The starting design was an antibody Fv, with heavy-chain (HC) and light-chain (LC) variable domains, directed at the Flavihumibacter UPF0102 protein HY58_16290, or possibly one domain of it. All structures and binding effects described here came from prediction, and none was measured.

Target sequence: MRIHLDTGRSGEKLAAEWLSQRGYTILACNWKYGRKEIDIIASLDNILHFIEVKTRRGHGFGMPEEQVTRKKLKNIKTAAEAYLETFPQWRRVQFDIVSIIYAPGGHNIQLLEDIS

Starting design: VH: QVQLVQSGAEVKKPGASVKVSCKASGYTFTDYAIVWVRQAPGQGLEWMGDLYLKRGKAFYSENFKGRVTMTRDTSTSTVYMELSSLRSEDTAVYYCARLVNKKDYLDHWGQGTLVTVSS VL: DIQMTQSPSSLSASVGDRVTITCQASQDIYNYLSWYQQKPGKAPKLLIYYANNLEDGVPSRFSGSGSGQDYTLTISSLQPEDFATYYCLQDSPRTMTFGQGTKLEIK

Modelled complex:
């Protein structure tokens, strides 16, 4: 079977499905505010999560060293503020990373919570 | 009928810690967050933090960050607030209250727990 | 952070009087404001939620109004049991802020 992969977009879809299976309600994917974007916006237990998805290919092991640059985090926070002005009912928010490592035989997904 | 029943009064020395309990009954425990509020003698109400109960996620006031820990035991429907490094200005009545998550108001309150910090 | 200015800090009134207490927020709080009554030695009790919704079991002489930054609690005909301290509360993504309180004394 031949599959044409867009690892960025397929990673975000995989992350959204993984979060949904863990009880998250997916509210938006690729939410845009001007030139800024939030990969996934989701809720769990009335907490709003702004989620950056990072993907990496590896060979057989290794947890990813997830480095979200300070500039990227600042951009995500700016877009999140715009979201909250539109949806002011949200009282508690959290910024997270979903890290995906592709390896022979599958993938490994890790949630890094509360990276602000 | 919704009830929040708190542990009894405590007397502590400066530098000690106190752990106040709040037992919930009459509703599905994990469907609501619990908020902790304190009131020093003759003073107004001060928010300390809140705990979301399905995953035990807490959010703390900056005034208490580093000294307060909020936890729960779902098997006993009980929430705990622990305040460390106590000082005399921590003398207050400590309340737990149920947060209506979708409407952001405190519809039921515990009876309060007096914590006295004295040398 | 959102600042809440509650006024007056205290007032005296007679039974039967109409009493008004106000809270002003430093920015729009979209009606996410509630009112509480506290009697000496007791926990606070919810009166009004979402600016103008009366909580079950609260007498109809209590009402809430306002929008944006300015909110009002009204007691239409003061009763002896209304002697208490009243607080407003706003909730926001980062903080929960009570007004400073209004002590209502019956003459």
């Amino acid at each position: 079977m031949r599959i044409h992969l867009d690892t960025g977009r397929s990673g975000e879809k995989l992350a959204a499905e993984w979060l949904s299976q863990r009880g998250y309600t997916i509210l938006a994917c690729n939410w845009k505010y001007g030139r800024k974007e939030i990969d996934i916006i989701a809720s769990l237990d009335n907490i709003l999560h702004f989620i950056e998805v990072k993907t990496r290919r590896g060979h057989g092991f290794g947890m990813p060293e997830e480095q979200v640059t300070r500039k990227k985090l600042k951009n995500i926070k700016t877009a999140a503020e715009a979201y909250l002005e539109t949806f002011p009912q949200w009282r508690r928010v959290q910024f997270d990373i979903v890290s995906i490592i592709y390896a022979p035989g599958g993938h490994n997904i890790q949630l890094l919570e509360d990276i602000s | 009928q919704v009830q929040l029943v708190q542990s009894g009064a405590e007397v502590k020395k400066p530098g000690a810690s106190v752990k106040v309990s709040c037992k919930a009954s009459g509703y599905t425990f994990t469907d609501y967050a619990i908020v902790w509020v304190r009131q020093a003698p003759g003073q107004g109400l001060e928010w300390m933090g809140d705990l979301y109960l399905k995953r035990g996620k807490a959010f703390y006031s900056e005034n208490f960050k580093g000294r307060v820990t909020m936890t729960r035991d779902t098997s006993t429907s009980t929430v705990y607030m622990e305040l460390s490094s106590l000082r005399s200005e921590d003398t207050a009545v400590y309340y737990c209250a149920r947060l209506v998550n979708k409407k952001d108001y405190l519809d039921h309150w515990g009876q309060g727990t007096l914590v006295t910090v004295s040398s | 952070d959102i600042q809440m200015t509650q006024s007056p800090s205290s007032l005296s009134a007679s039974v039967g009087d109409r009493v008004t207490i106000t809270c002003q927020a430093s920015q729009d709080i979209y009606n996410y404001l509630s009112w509480y009554q506290q009697k000496p030695g007791k926990a606070p009790k919810l009166l009004i939620y979402y600016a103008n919704n009366l909580e079950d079991g609260v007498p109809s002489r209590f009402s809430g109004s306002g929008s944006g930054q300015d909110y009002t609690l009204t007691i239409s005909s003061l009763q002896p049991e209304d002697f208490a301290t009243y607080y407003c509360l706003q909730d926001s993504p980062r903080t929960m802020t009570f007004g400073q309180g209004t002590k209502l004394e019956i003459k």

Residues were numbered sequentially along each chain, without an antibody numbering scheme. CDR-H2 lay across target Leu44 to Ile47, with salt bridges from HC Asp50 to target Arg92, HC Arg55 to target Glu113, and HC Lys57 to target Asp114. CDR-H3 and CDR-L3 flanked target Arg91, while two CDR-L1 tyrosines rested on the loop at target Pro88 and Gln89. This design was the first template, the best design so far, on which each mutant was built and against which it was compared.

## Mutant 1

HC Phe59→Asp / LC Tyr32→His ranked far lower than the template. HC Phe59 had packed against target Ile47 and Arg92, and LC Tyr32 against target Pro88 and Gln89. The mutant could not be placed reliably. Both changes shrank an aromatic contact surface, and either might have been responsible.

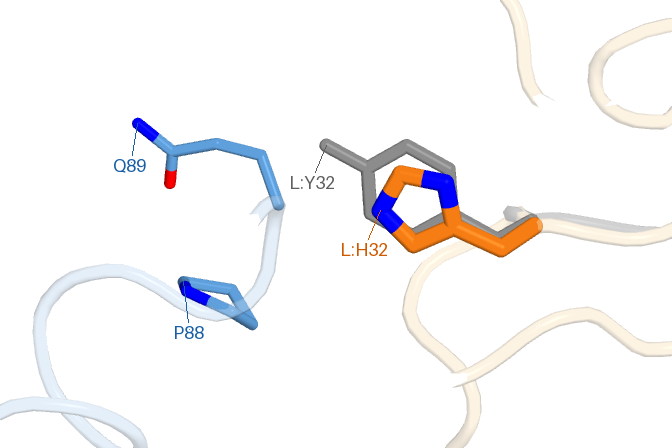
LC Tyr32→His overlaid on the template's pose by target Pro88 and Gln89, with the old side chain gray, the new one orange and target residues blue. These views use one predicted model apiece and draw its polar contacts as dashes; the text goes by what most predictions agree on, which may be fewer bonds.

## Mutant 2

LC Asp91→Thr came out behind in the prediction. The CDR-L3 aspartate had lain against target Arg91, and threonine yielded no dependable pose. Removing a negative charge beside an arginine was a plausible cause.

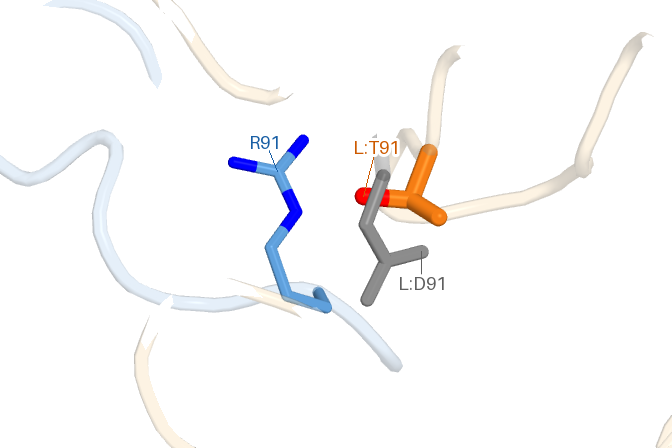
LC Asp91→Thr near target Arg91.

## Mutant 3

HC Leu99→Pro / LC Asp91→Asn was much inferior by the score, and its placement was uncertain. Asparagine kept the aspartate's shape but lost its charge next to target Arg91. HC Leu99 had made no consistent target contact, though proline could have distorted CDR-H3, so the two effects were inseparable.

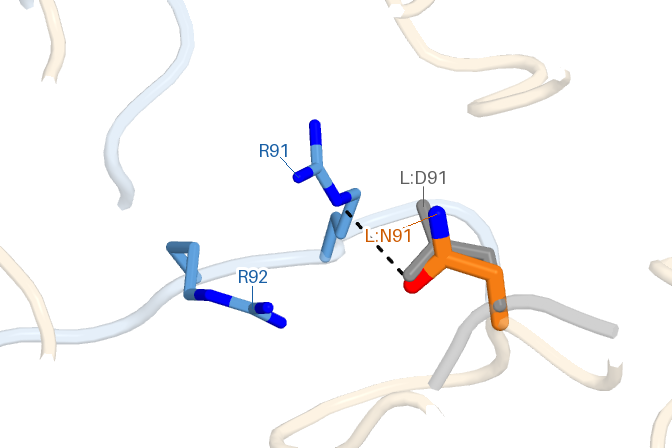
LC Asp91→Asn with target Arg91 and Arg92.

## Mutant 4

HC Lys54→Arg / HC Lys57→Asn / LC Pro93→Tyr fell far behind in the prediction. In the template, HC Lys54 had met target Asp45, HC Lys57 had touched target Ile47 and paired with Asp114, and LC Pro93 had touched target Arg91. No trustworthy pose emerged. Asparagine could not form the salt bridge, but no single change could be blamed.

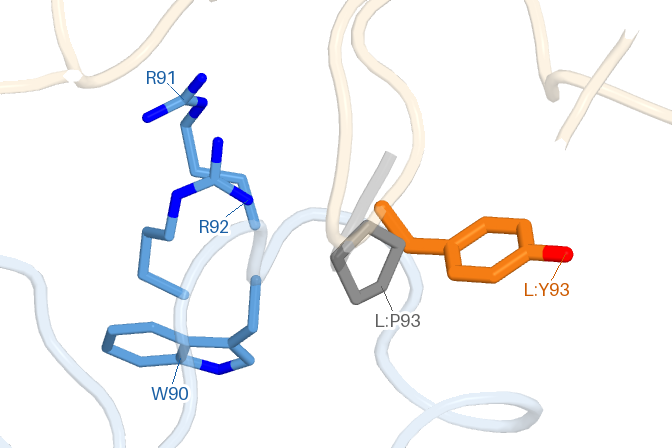
LC Pro93→Tyr overlaid on the template's pose by target Trp90, Arg91 and Arg92.

## Mutant 5

LC Met96→Leu ranked much lower and left the binding mode unresolved. The methionine had no stable contact with the target, so contacts did not explain the loss. A branched side chain may have disturbed the packing beneath CDR-L3.

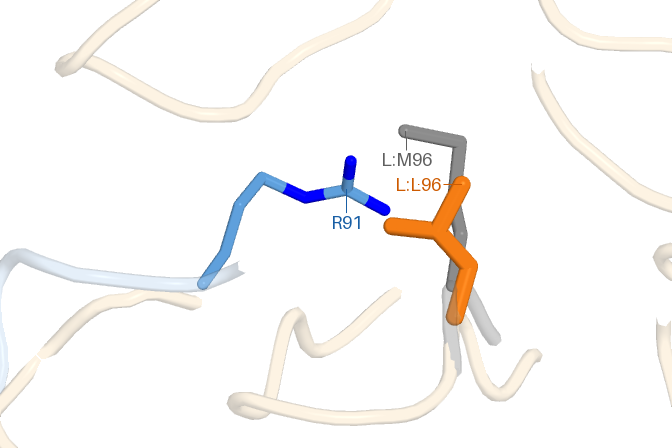
LC Met96→Leu near target Arg91.

## Mutant 6

HC Asp104→Leu / LC Pro93→Tyr was superior by the score and became the template. HC position 104 traded its salt bridge to target Arg91 for packing against that residue, and LC Tyr93 packed there as the proline had. Arginine's aliphatic stem and flat guanidinium can both accept nonpolar neighbours, which may have compensated for the lost charge pair. Neither change was tested alone.

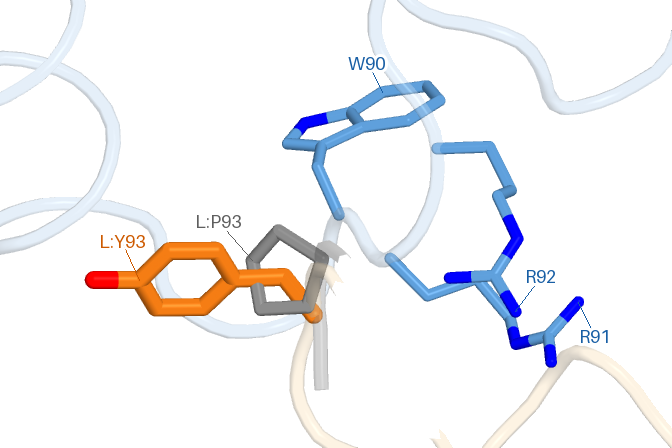
LC Pro93→Tyr with target Trp90, Arg91 and Arg92.

## Mutant 7

HC Arg55→Lys / HC Leu99→Glu came out far behind in the prediction. HC Lys55 kept the contact with target Leu44 and the salt bridge to Glu113 but lost the hydrogen bond to Tyr24. HC Glu99 formed a salt bridge with target Arg91, where leucine had by now been packing. The cost of burying a carboxylate, or lysine's more limited hydrogen bonding, may have outweighed that new pair.

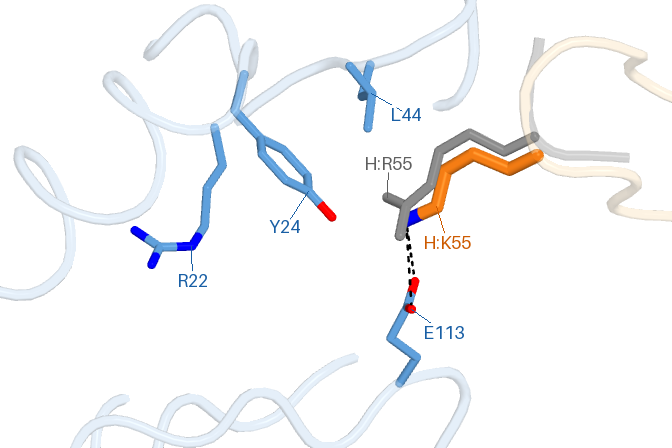
HC Arg55→Lys among target Arg22, Tyr24, Leu44 and Glu113.

## Mutant 8

With HC Lys57→Arg / HC Leu104→Tyr / LC Arg94→Gln, the design ranked far lower. HC Lys57 had contacted target Ile47 and Asp114, HC Leu104 had packed against target Arg91, and LC Arg94 had shared a backbone hydrogen bond with that same arginine. The new complex was too uncertain to interpret, though two enlarged side chains could have crowded the interface.

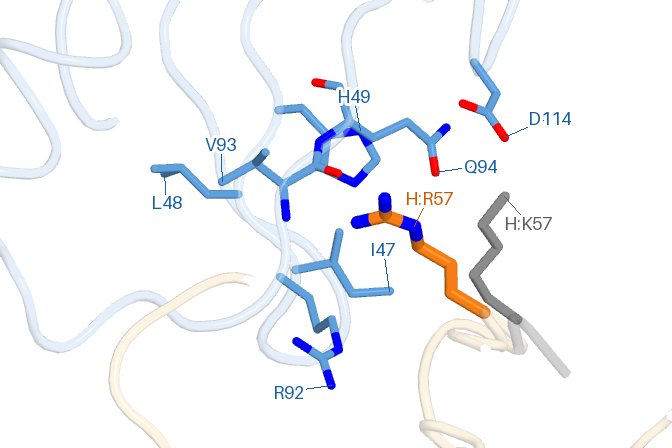
HC Lys57→Arg overlaid on the template's pose near target Ile47, Gln94 and Asp114.

## Mutant 9

LC Tyr30→Asn came out ahead in the prediction and was carried forward. Both side chains packed against target Pro88, so the contacts offered no clear reason for the gain. This CDR-L1 position apparently did not need a large ring.

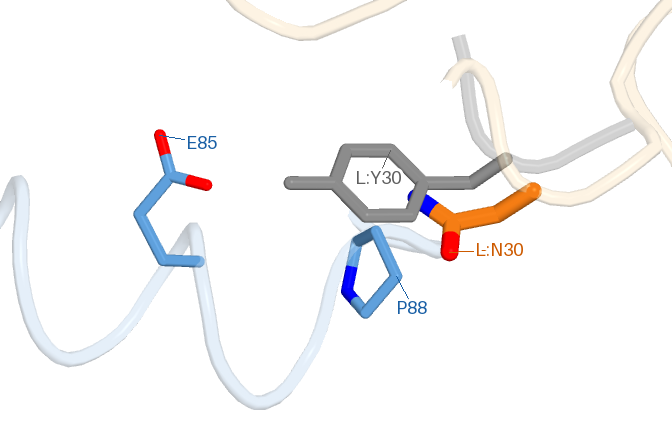
LC Tyr30→Asn beside target Glu85 and Pro88.

## Mutant 10

HC Arg55→Met / HC Leu104→Met / LC Asn30→Gln proved far inferior by the score, with no reliable docking. Methionine could not reproduce the bonds from HC Arg55 to target Tyr24 and Glu113, making it a likely contributor. However, the residues touching target Arg91 and Pro88 had changed too.

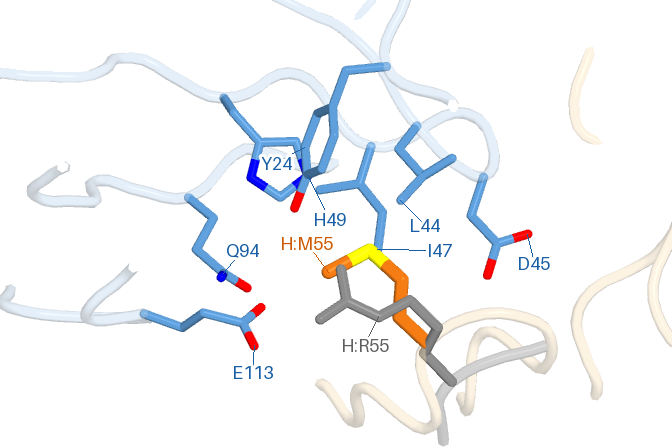
HC Arg55→Met with target Tyr24, Leu44, Asp45, His49 and Glu113.

## Mutant 11

HC Tyr52→Arg / HC Lys54→Arg ranked much lower. HC Tyr52 had packed against target Asp45, Asn46, Ile47 and Arg92 and hydrogen-bonded to Arg91, while HC Lys54 had touched target Asp45. The mutant found no convincing pose. Replacing the central ring with a positive charge near two target arginines seemed the likelier problem.

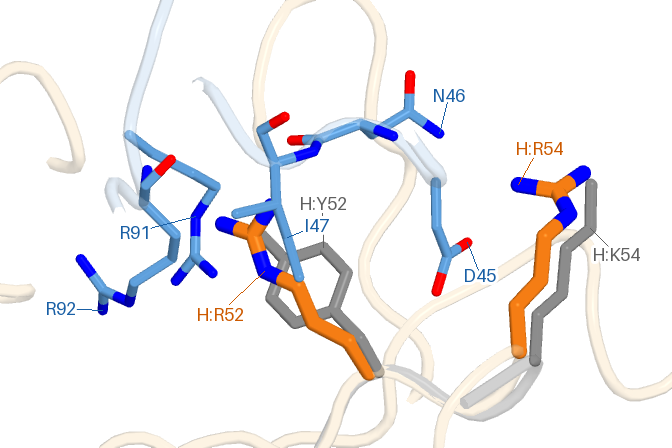
HC Tyr52→Arg / HC Lys54→Arg overlaid on the template's pose by target Asp45, Asn46, Ile47, Arg91 and Arg92.

## Mutant 12

HC Asn101→Phe / LC Ser92→Ile was inferior by the score. HC Phe101 retained the contact with target Asn46. LC Ile92 packed against target Pro88, but the backbone hydrogen bond from this position to target Arg92 disappeared. LC Arg94 gained backbone bonds to target Arg91 and Arg92, while LC Tyr32 lost target Pro88. The added bulk may have shifted the light-chain loops unfavorably.

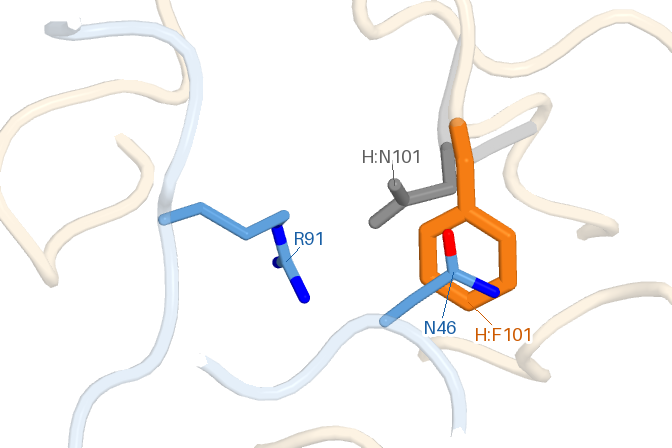
HC Asn101→Phe near target Asn46 and Arg91.

## Mutant 13

HC Leu99→Phe / HC Leu104→Arg / LC Thr95→Ser ranked higher and became the template. HC Phe99 kept the packing on target Arg91, possibly helped by a cation–π interaction. HC Arg104 also packed there, despite the like charge, and added hydrogen bonds to the backbone of target Pro88 and Gln89, which may have offset the repulsion. LC position 95 had no steady contact before or after.

CDR-H2 adjusted too. HC Arg55 exchanged target Tyr24 for bonds to Asp45, His49 and the Leu44 backbone, and HC Tyr52 lost target Asp45 and Asn46. The gain belonged to the three changes together.

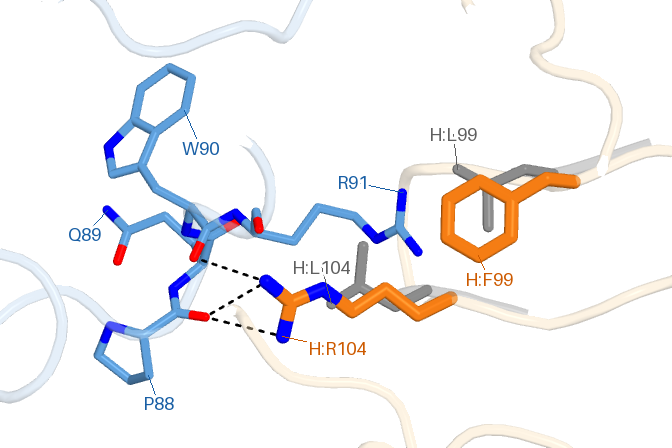
HC Leu104→Arg / HC Leu99→Phe along target Pro88, Gln89, Trp90 and Arg91.

## Mutant 14

HC Tyr32→Lys / HC Arg104→Ser / LC Arg94→Lys finished far behind in the prediction. HC Ser104 lost the backbone bonds and only grazed target Arg91. LC Arg94 had been pairing with target Glu81 and Glu85, whereas lysine scarcely reached Glu81. HC position 32 remained without a steady contact.

Elsewhere, HC Asp50 and Tyr52 lost their bonds to target Arg91, and HC Arg55 its bond to the target Leu44 backbone, although HC Lys57 gained one to target Gln94. Removing two arginines probably loosened the wider network.

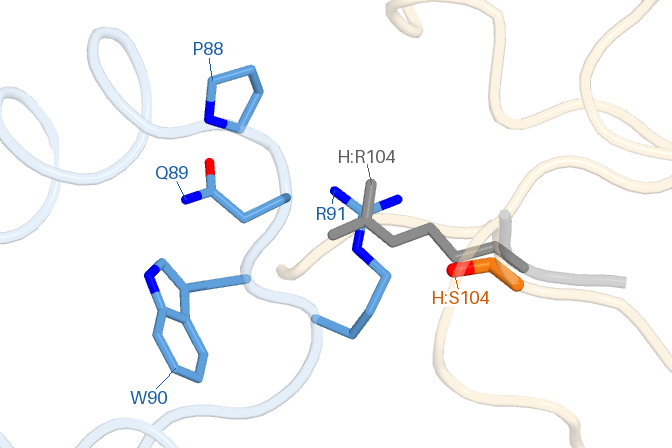
HC Arg104→Ser beside target Pro88, Gln89, Trp90 and Arg91.

## Mutant 15

HC Arg104→Tyr on its own was greatly inferior by the score. The Fv adopted a different pose, with the tyrosine against target Arg92 and the bonds to target Pro88 and Gln89 gone. This suggested that the arginine's reach and multiple hydrogen-bond donors helped hold the template's orientation.

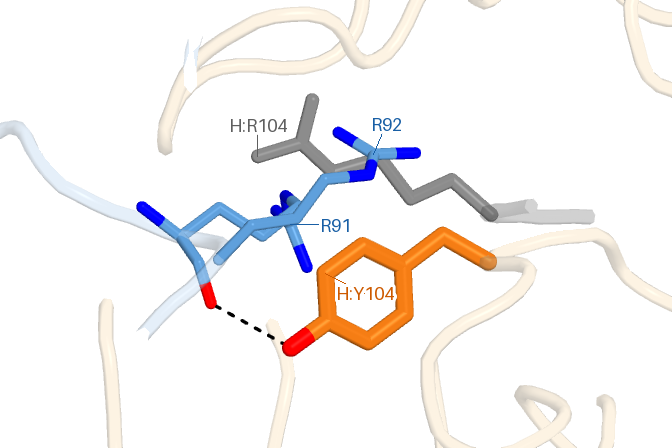
HC Arg104→Tyr with target Arg91 and Arg92, the template overlaid on the mutant's pose.

## Mutant 16

LC Asp91→Val ranked far lower and gave no credible pose. In this template the aspartate formed salt bridges with both target Arg91 and Arg92, which valine could not do. Together with the threonine and asparagine mutants, this pointed to a need for negative charge here.

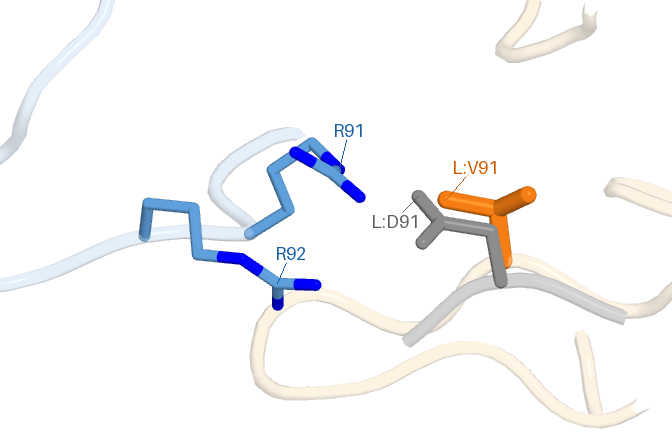
LC Asp91→Val overlaid on the template's pose by target Arg91 and Arg92.

## The final design and the target's preferences

Mutant 13 was the best overall, ranking far higher than the start with a confidently predicted interface. It carried HC Leu99→Phe / HC Asp104→Arg / LC Tyr30→Asn / LC Pro93→Tyr / LC Thr95→Ser.

Final design: VH: QVQLVQSGAEVKKPGASVKVSCKASGYTFTDYAIVWVRQAPGQGLEWMGDLYLKRGKAFYSENFKGRVTMTRDTSTSTVYMELSSLRSEDTAVYYCARFVNKKRYLDHWGQGTLVTVSS VL: DIQMTQSPSSLSASVGDRVTITCQASQDINNYLSWYQQKPGKAPKLLIYYANNLEDGVPSRFSGSGSGQDYTLTISSLQPEDFATYYCLQDSYRSMTFGQGTKLEIK

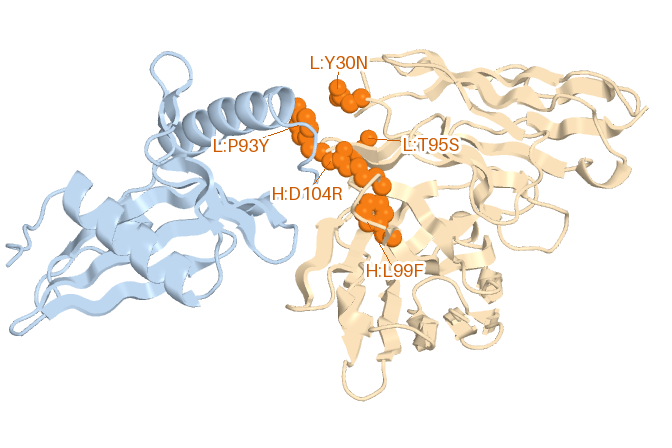
The whole final complex, with the target pale blue, the binder pale orange and side chains differing from the start as orange spheres.

The predictions favored enclosing target Arg91 and Arg92 with carboxylates at HC Asp50 and LC Asp91 and aromatic rings at HC Trp47, Tyr52, Phe59 and Phe99 and LC Tyr93. Around this centre they favored basic residues: HC Arg55 for target Asp45 and Glu113, HC Lys57 for target Asp114, and HC Arg104 for the target backbone at Pro88 and Gln89. LC Arg94 and the hydroxyl-bearing LC Tyr93 suited the helical target Glu81 and Glu85, and a small amide at LC position 30 sufficed beside target Pro88.

Single changes argued most directly against neutralizing LC Asp91, putting tyrosine at HC position 104, or exchanging LC Met96 for leucine. Combined changes suggested, less firmly, that the predictions also disfavored removing the CDR-H2 rings, replacing HC Arg55 or Lys57, and putting an acid at HC position 99.